# Recognition of a CUB domain by a nanobody

The target was a CUB domain of human Seizure 6-like protein: CGGELSAVAGVVLSPNWPEPYVEGEDCIWKIHVGEEKRIFLDIQFLNLSNSDILTIYDGDEVMPHILGQYLGNSGPQKLYSSTPDLTIQFHSDPAGLIFGKGQGFIMNYIEV

The starting binder was a nanobody (VHH): QVQLQESGGGLVQPGGSLRLSCAASGFTISNYYLSWVRQAPGEGREWVSDIFVLNDITFYADSVKGRFTIARDNVKNTLYLLMDSLKSDDTAVYYCARIKGDGATGDRSEYDHWGQGTQVTVSS

Structure prediction before any mutation:
């Protein structure tokens, strides 16, 4: 899971989509666009277990500049980067919760 | 067993039209990103178009925008590529491919399954 994305548009899916993601995932996607461009991230579906977390960073590293951080069933989100890079981190609790399992997420991005 | 099977290729004159089909089995297309990718003789593979079938989000390469249309039929579990205003540089083997469940689209996307391809030849 994870990887680097440099197209002018693309999609990021949770691991195992359309099946639920599994415990113990730690995925990092990095999106790079033109230097004078920015990234619009459209999270169209977002359903996580309460122990699992999706974090969106403004920039090309896992850094304290957080655009959004989501747990549980947060629903759709729309985010704009302030840099030409955006980092997406998904972490699912390695212990695995017996009472809740999220379905995952669907994200689209476009260069703006 | 995930399988993709292309059909509908052939010989066509410049300015002509073709419809390619990609029959999917072993999975339901409605939950996936699917792509058309082509390979001209002696060249690398070139991305043509994507669709996320669930919500009909589509992307096109600049070289085909306005001439090609990606479409689907969920009942037949089939992806289509409608090609209009064909040019000689559209001559290629056309492949249908499924994007990996944690992948991305575009020139850096990962595909987990490919069809065998169908030949499209545009010549007078």

Residues are numbered sequentially along each chain, without an antibody scheme. The target site lay mainly on β-strands, taking in A9 to L13, W29, D42, Q44, F45, I106 to N108 and I110, a mixture of small, hydrophobic and polar residues.

All structures and outcomes here came from computation, so the verdicts reflect predicted interface scores and no measured affinities. Each mutant was compared with its parent, the best nanobody up to that point.

## 1. N31→V + F52→V + D107→W

With one mutation in each CDR, predicted binding stayed as poor as before. Neither the parent nor the mutant could be placed reliably on the target, leaving no contacts to compare. The starting sequence was kept.

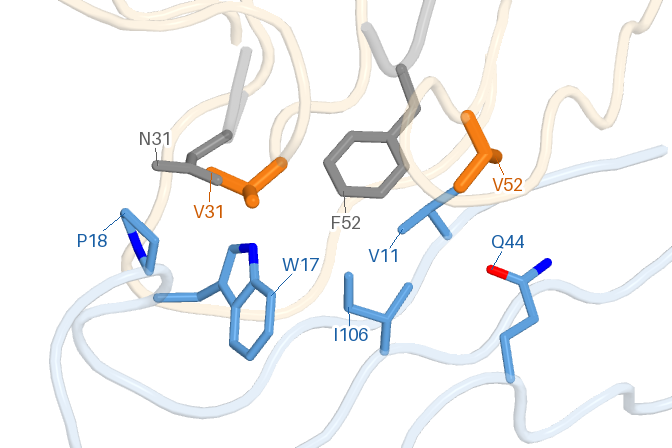
N31→V and F52→V near target V11, W17 and I106, with old side chains gray, new ones orange and target residues blue. In every panel, a dashed line is a polar contact in that particular model; only those that persist from model to model count as bonds in the text.

## 2. G101→L + D102→L + T105→F

This CDR3 mutant scored just as poorly as the parent and was dropped. Three added hydrophobic side chains were not enough to define a binding orientation.

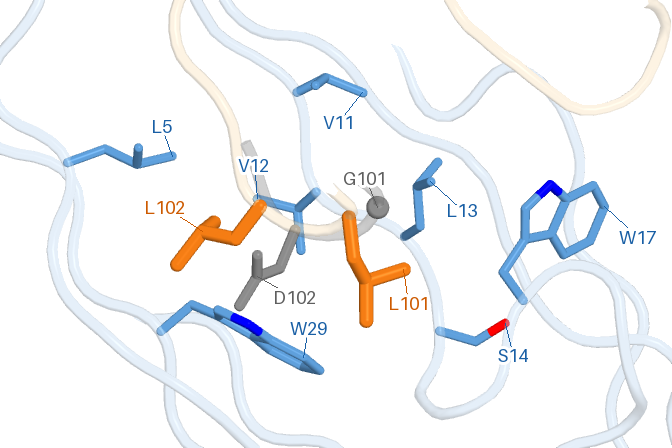
D102→L and G101→L near target V11, L13 and W29, with the parent overlaid on the mutant's pose.

## 3. A104→G

Computed binding went up, and this mutant became the parent. A credible complex emerged, with G104 of CDR3 grazing target L5, A7, A9 and G10. Glycine lacks alanine's methyl group and allows more backbone conformations, which may have helped this version of the loop settle. Such light contacts could not establish the cause.

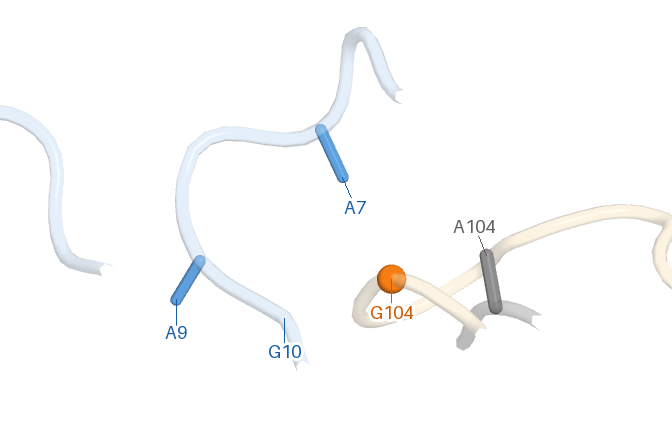
A104→G beside target A7, A9 and G10, with the parent overlaid on the mutant's pose.

## 4. Y33→F + I57→L + D102→W

Predicted binding was essentially unchanged, so the parent stayed. F33 and L57 preserved packing against target V11 and N108, respectively. D102 had hydrogen-bonded to target W29 and the L13 backbone. W102 instead bonded to the target's G2 backbone and spread over G2 to L5, V12 and W29.

Nanobody G101 gained a backbone hydrogen bond with target L13, while nanobody N55 left target Q44. The gains and losses may have cancelled.

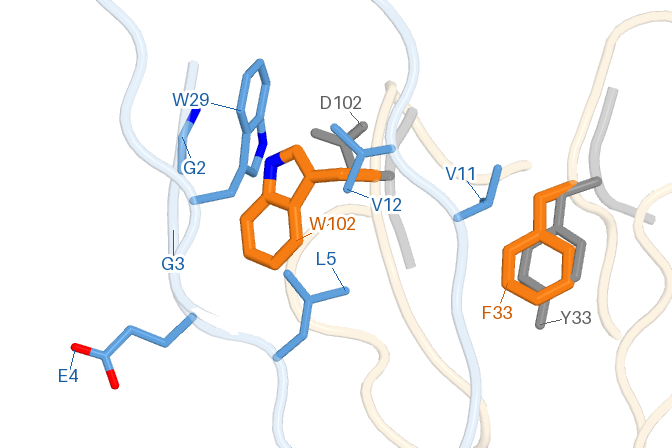
D102→W and Y33→F with target G2 to L5, V11, V12 and W29.

## 5. Y32→I

The mutant was inferior by the score and was discarded. Y32, in CDR1, had rested on target P18, and with isoleucine no dependable complex was found. Aromatic rings pair well with proline, and this parent may have relied on that pairing.

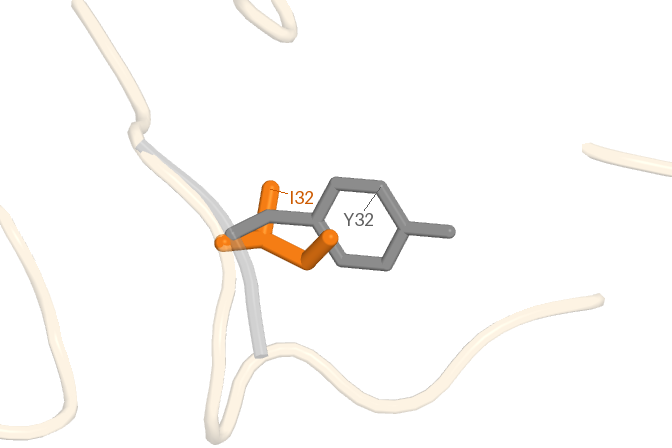
Y32→I, with the parent overlaid on the mutant's pose and no target residue near enough to draw.

## 6. F59→M

Predicted binding was probably weaker, and phenylalanine was retained. F59, in CDR2, had lain against target A9, whereas the mutant's placement was uncertain. Flexible methionine may have been a poor substitute for a rigid ring.

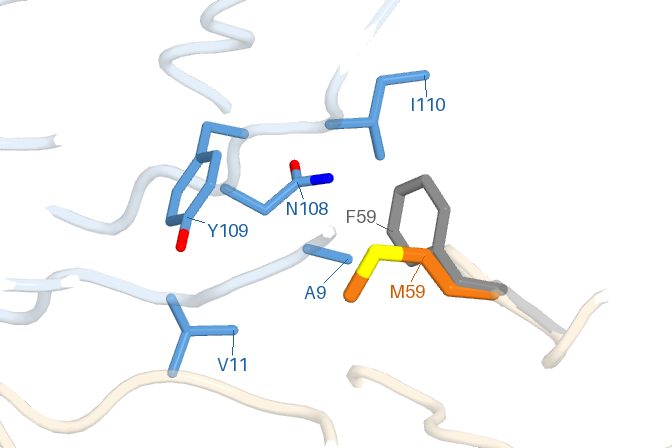
F59→M near target A9, V11 and N108 to I110, with the parent overlaid on the mutant's pose.

## 7. Y32→S

Computed binding went down, leaving the parent in place. Like isoleucine, serine removed the ring that had met target P18, and the orientation became unclear. Both a hydrophobic and a small polar replacement had now fallen short, suggesting that tyrosine mattered in this background.

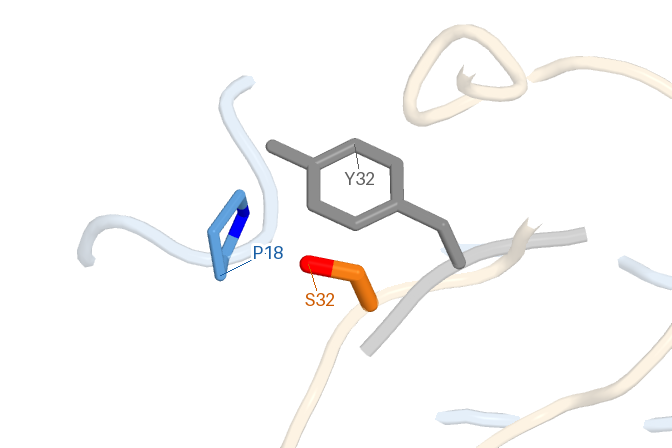
Y32→S beside target P18.

## 8. Y33→R + K100→R + D102→E

This combination gave weaker predicted binding and was set aside. In the parent, Y33 had contacted target V11, D102 had bonded to target L13 and W29, and K100 had lacked a consistent partner. The mutant had no trustworthy pose, and no single mutation could be blamed.

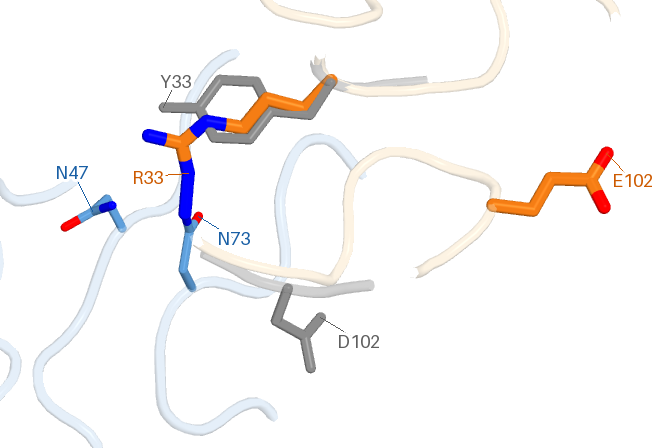
D102→E and Y33→R with target N47 and N73, the parent overlaid on the mutant's pose.

## 9. Y33→R + I99→A + D102→E

Superior by the score, this mutant became the parent. R33 gave up the contact with target V11, and position 99 in CDR3 had no stable contact before or after. E102 kept the hydrogen bond to target W29, lost the one to L13, and lay against V12 and W29. In CDR2, F52 moved from target I106 to A9 and G10, while nanobody V53 took over at I106.

Mutant 8 shared two of these mutations, so the difference lay in adding I99→A, retaining K100, or both. An indirect effect on the shape of CDR3 was plausible.

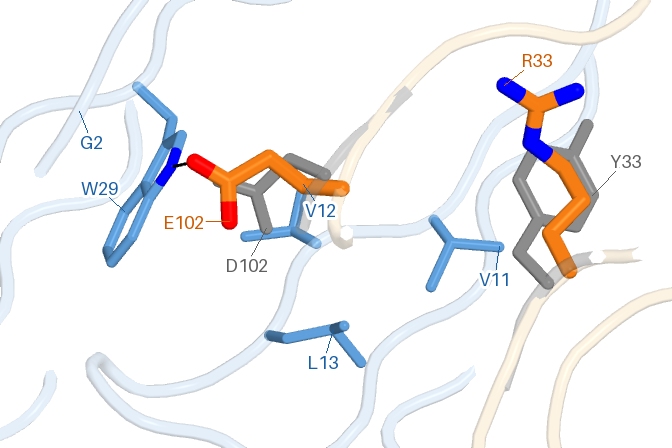
D102→E and Y33→R with target V11, V12, L13 and W29.

## 10. Y32→W + I57→H + G104→H

Computed binding went down sharply, and the mutations were rejected. Y32 had brushed target P18, I57 had contacted target I110, and G104 had skimmed the surface around target A9. With three bulkier residues, no convincing complex remained. Crowding at position 104 was one possible cause, but it was not tested alone.

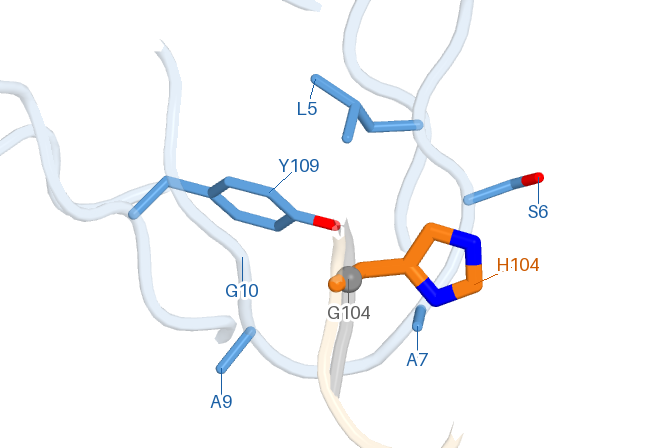
G104→H among target L5, A7, A9 and G10.

## 11. E102→D + G104→A + T105→F

The score was about level, and the parent was kept. D102 restored the hydrogen bond to the target's L13 backbone, and A104 reached target L5, so alanine could fit here. F105 retained the backbone bond with target A9 and added packing on V8. Possibly offsetting these gains, nanobody F52 lost target V11, and nanobody N55 lost target Q44 and N108.

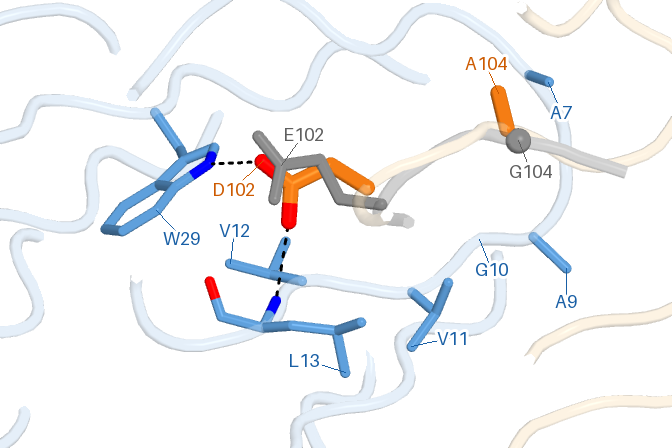
E102→D and G104→A with target A7, A9 to L13 and W29.

## 12. Y32→S + L54→E + T105→Y

Predicted binding was slightly stronger, and all three mutations were carried forward. Y105 kept threonine's backbone bond and packing with target A9, extended onto G10, and hydrogen-bonded to N108. Tyrosine's ring and hydroxyl seemed suited to this mixed patch, although its contribution was not isolated. S32 and E54 made no lasting contacts, whereas Y32 had grazed target P18 and L54 had covered target I106.

The pose also shifted. Framework W47 met target A9, nanobody F52 exchanged A9 for target L13 and I106, and nanobody N31 released target W17 and P18. Less reliance on CDR1 might explain why serine, harmful in mutant 7, was now tolerated.

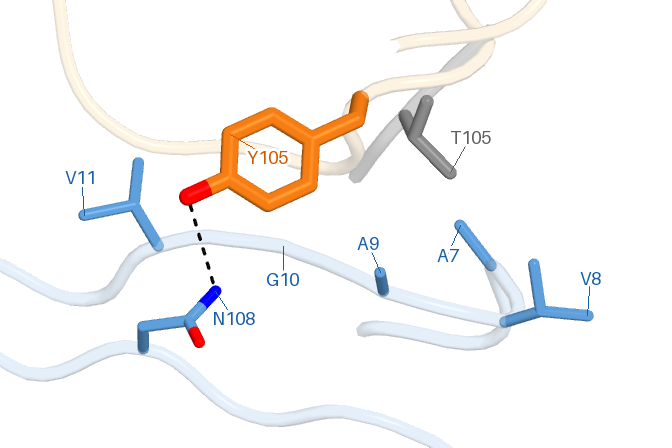
T105→Y with target A7 to V11 and N108.

## 13. F59→Q

This mutant was far inferior by the score and was dropped. By now the parent's F59 lay across target D42, Q44, I106, M107 and N108. Polar, flexible glutamine presumably could not supply that broad packing face, and no reliable pose survived.

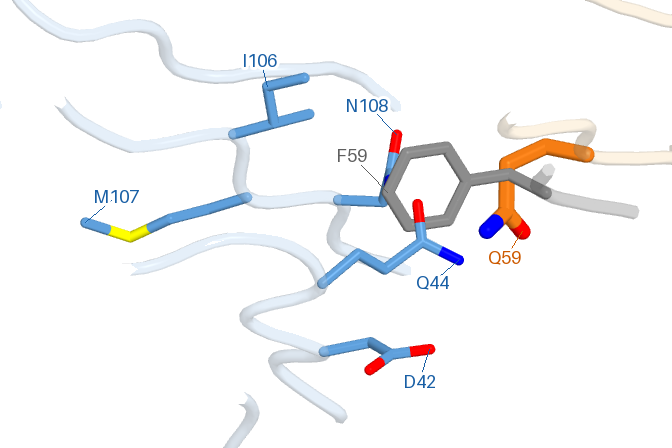
F59→Q with target D42, Q44 and I106 to N108.

## 14. F59→L

Leucine also made predicted binding far weaker, so F59 stayed. Without the ring spanning the same target patch, the complex was again poorly defined. Hydrophobicity alone appeared insufficient, pointing to phenylalanine's size and flatness.

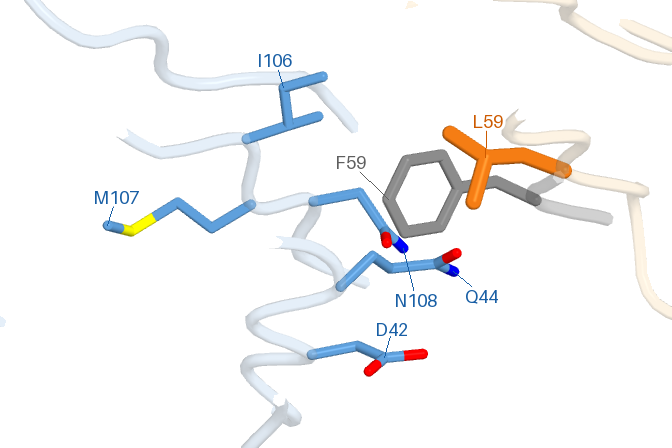
F59→L with target D42, Q44 and I106 to N108.

## 15. E110→N

Computed binding went up, and the mutation was adopted. Neither residue at this CDR3 position touched the target consistently, and the only contact change was that nanobody E102 left target V12. The contacts did not explain the gain, though removing a negative charge might have acted indirectly.

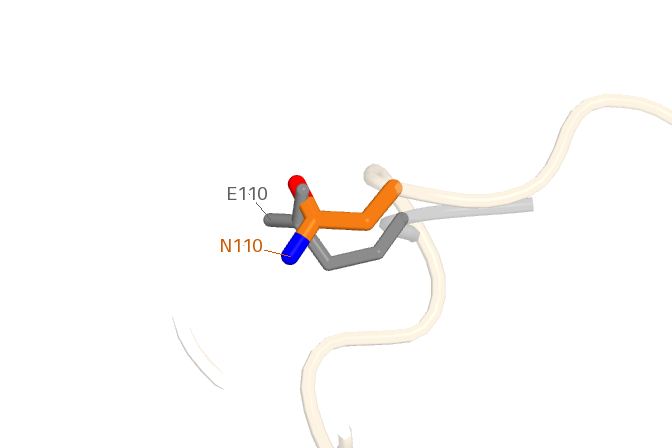
E110→N, with no target residue near enough to draw.

## The resulting interface

Mutant 15 was the best design overall: QVQLQESGGGLVQPGGSLRLSCAASGFTISNSRLSWVRQAPGEGREWVSDIFVENDITFYADSVKGRFTIARDNVKNTLYLLMDSLKSDDTAVYYCARAKGEGGYGDRSNYDHWGQGTQVTVSS

It carried Y32→S + Y33→R + L54→E + I99→A + D102→E + A104→G + T105→Y + E110→N. Its predicted binding was far stronger than that of the starting nanobody, and its interface was modelled with moderate confidence.

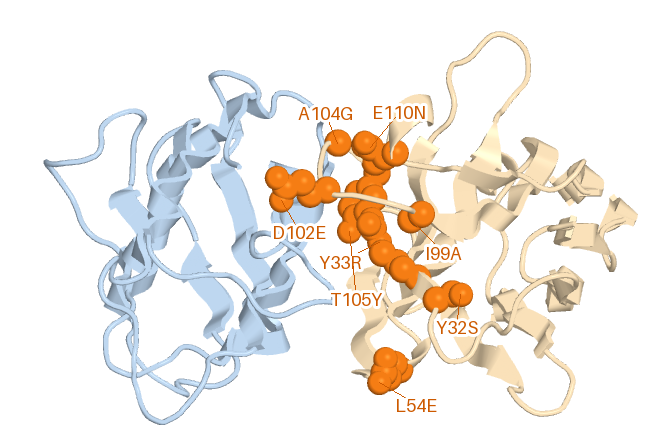
The whole final complex, with the target pale blue, the nanobody pale orange and side chains that differ from the start as orange spheres.

The predictions favored a CDR3 that paired its backbone with a target strand, G103 with target V11 and Y105 with target A9. Position 102 suited aspartate or glutamate bonding to target W29 and often the L13 backbone, although tryptophan was tolerated in one combination. Position 104 suited a small residue, and tyrosine at 105 could also reach target N108.

In CDR2, the clearest preference was for phenylalanine at 59, over the target patch around Q44 and I106. Hydrophobic support came from F52 on target V11, L13 and I106, and from I57 on target Q44 and F45. The predictions argued against non-aromatic residues at 59, against removing Y32 while it packed against target P18, and, more tentatively, against bulk at 104.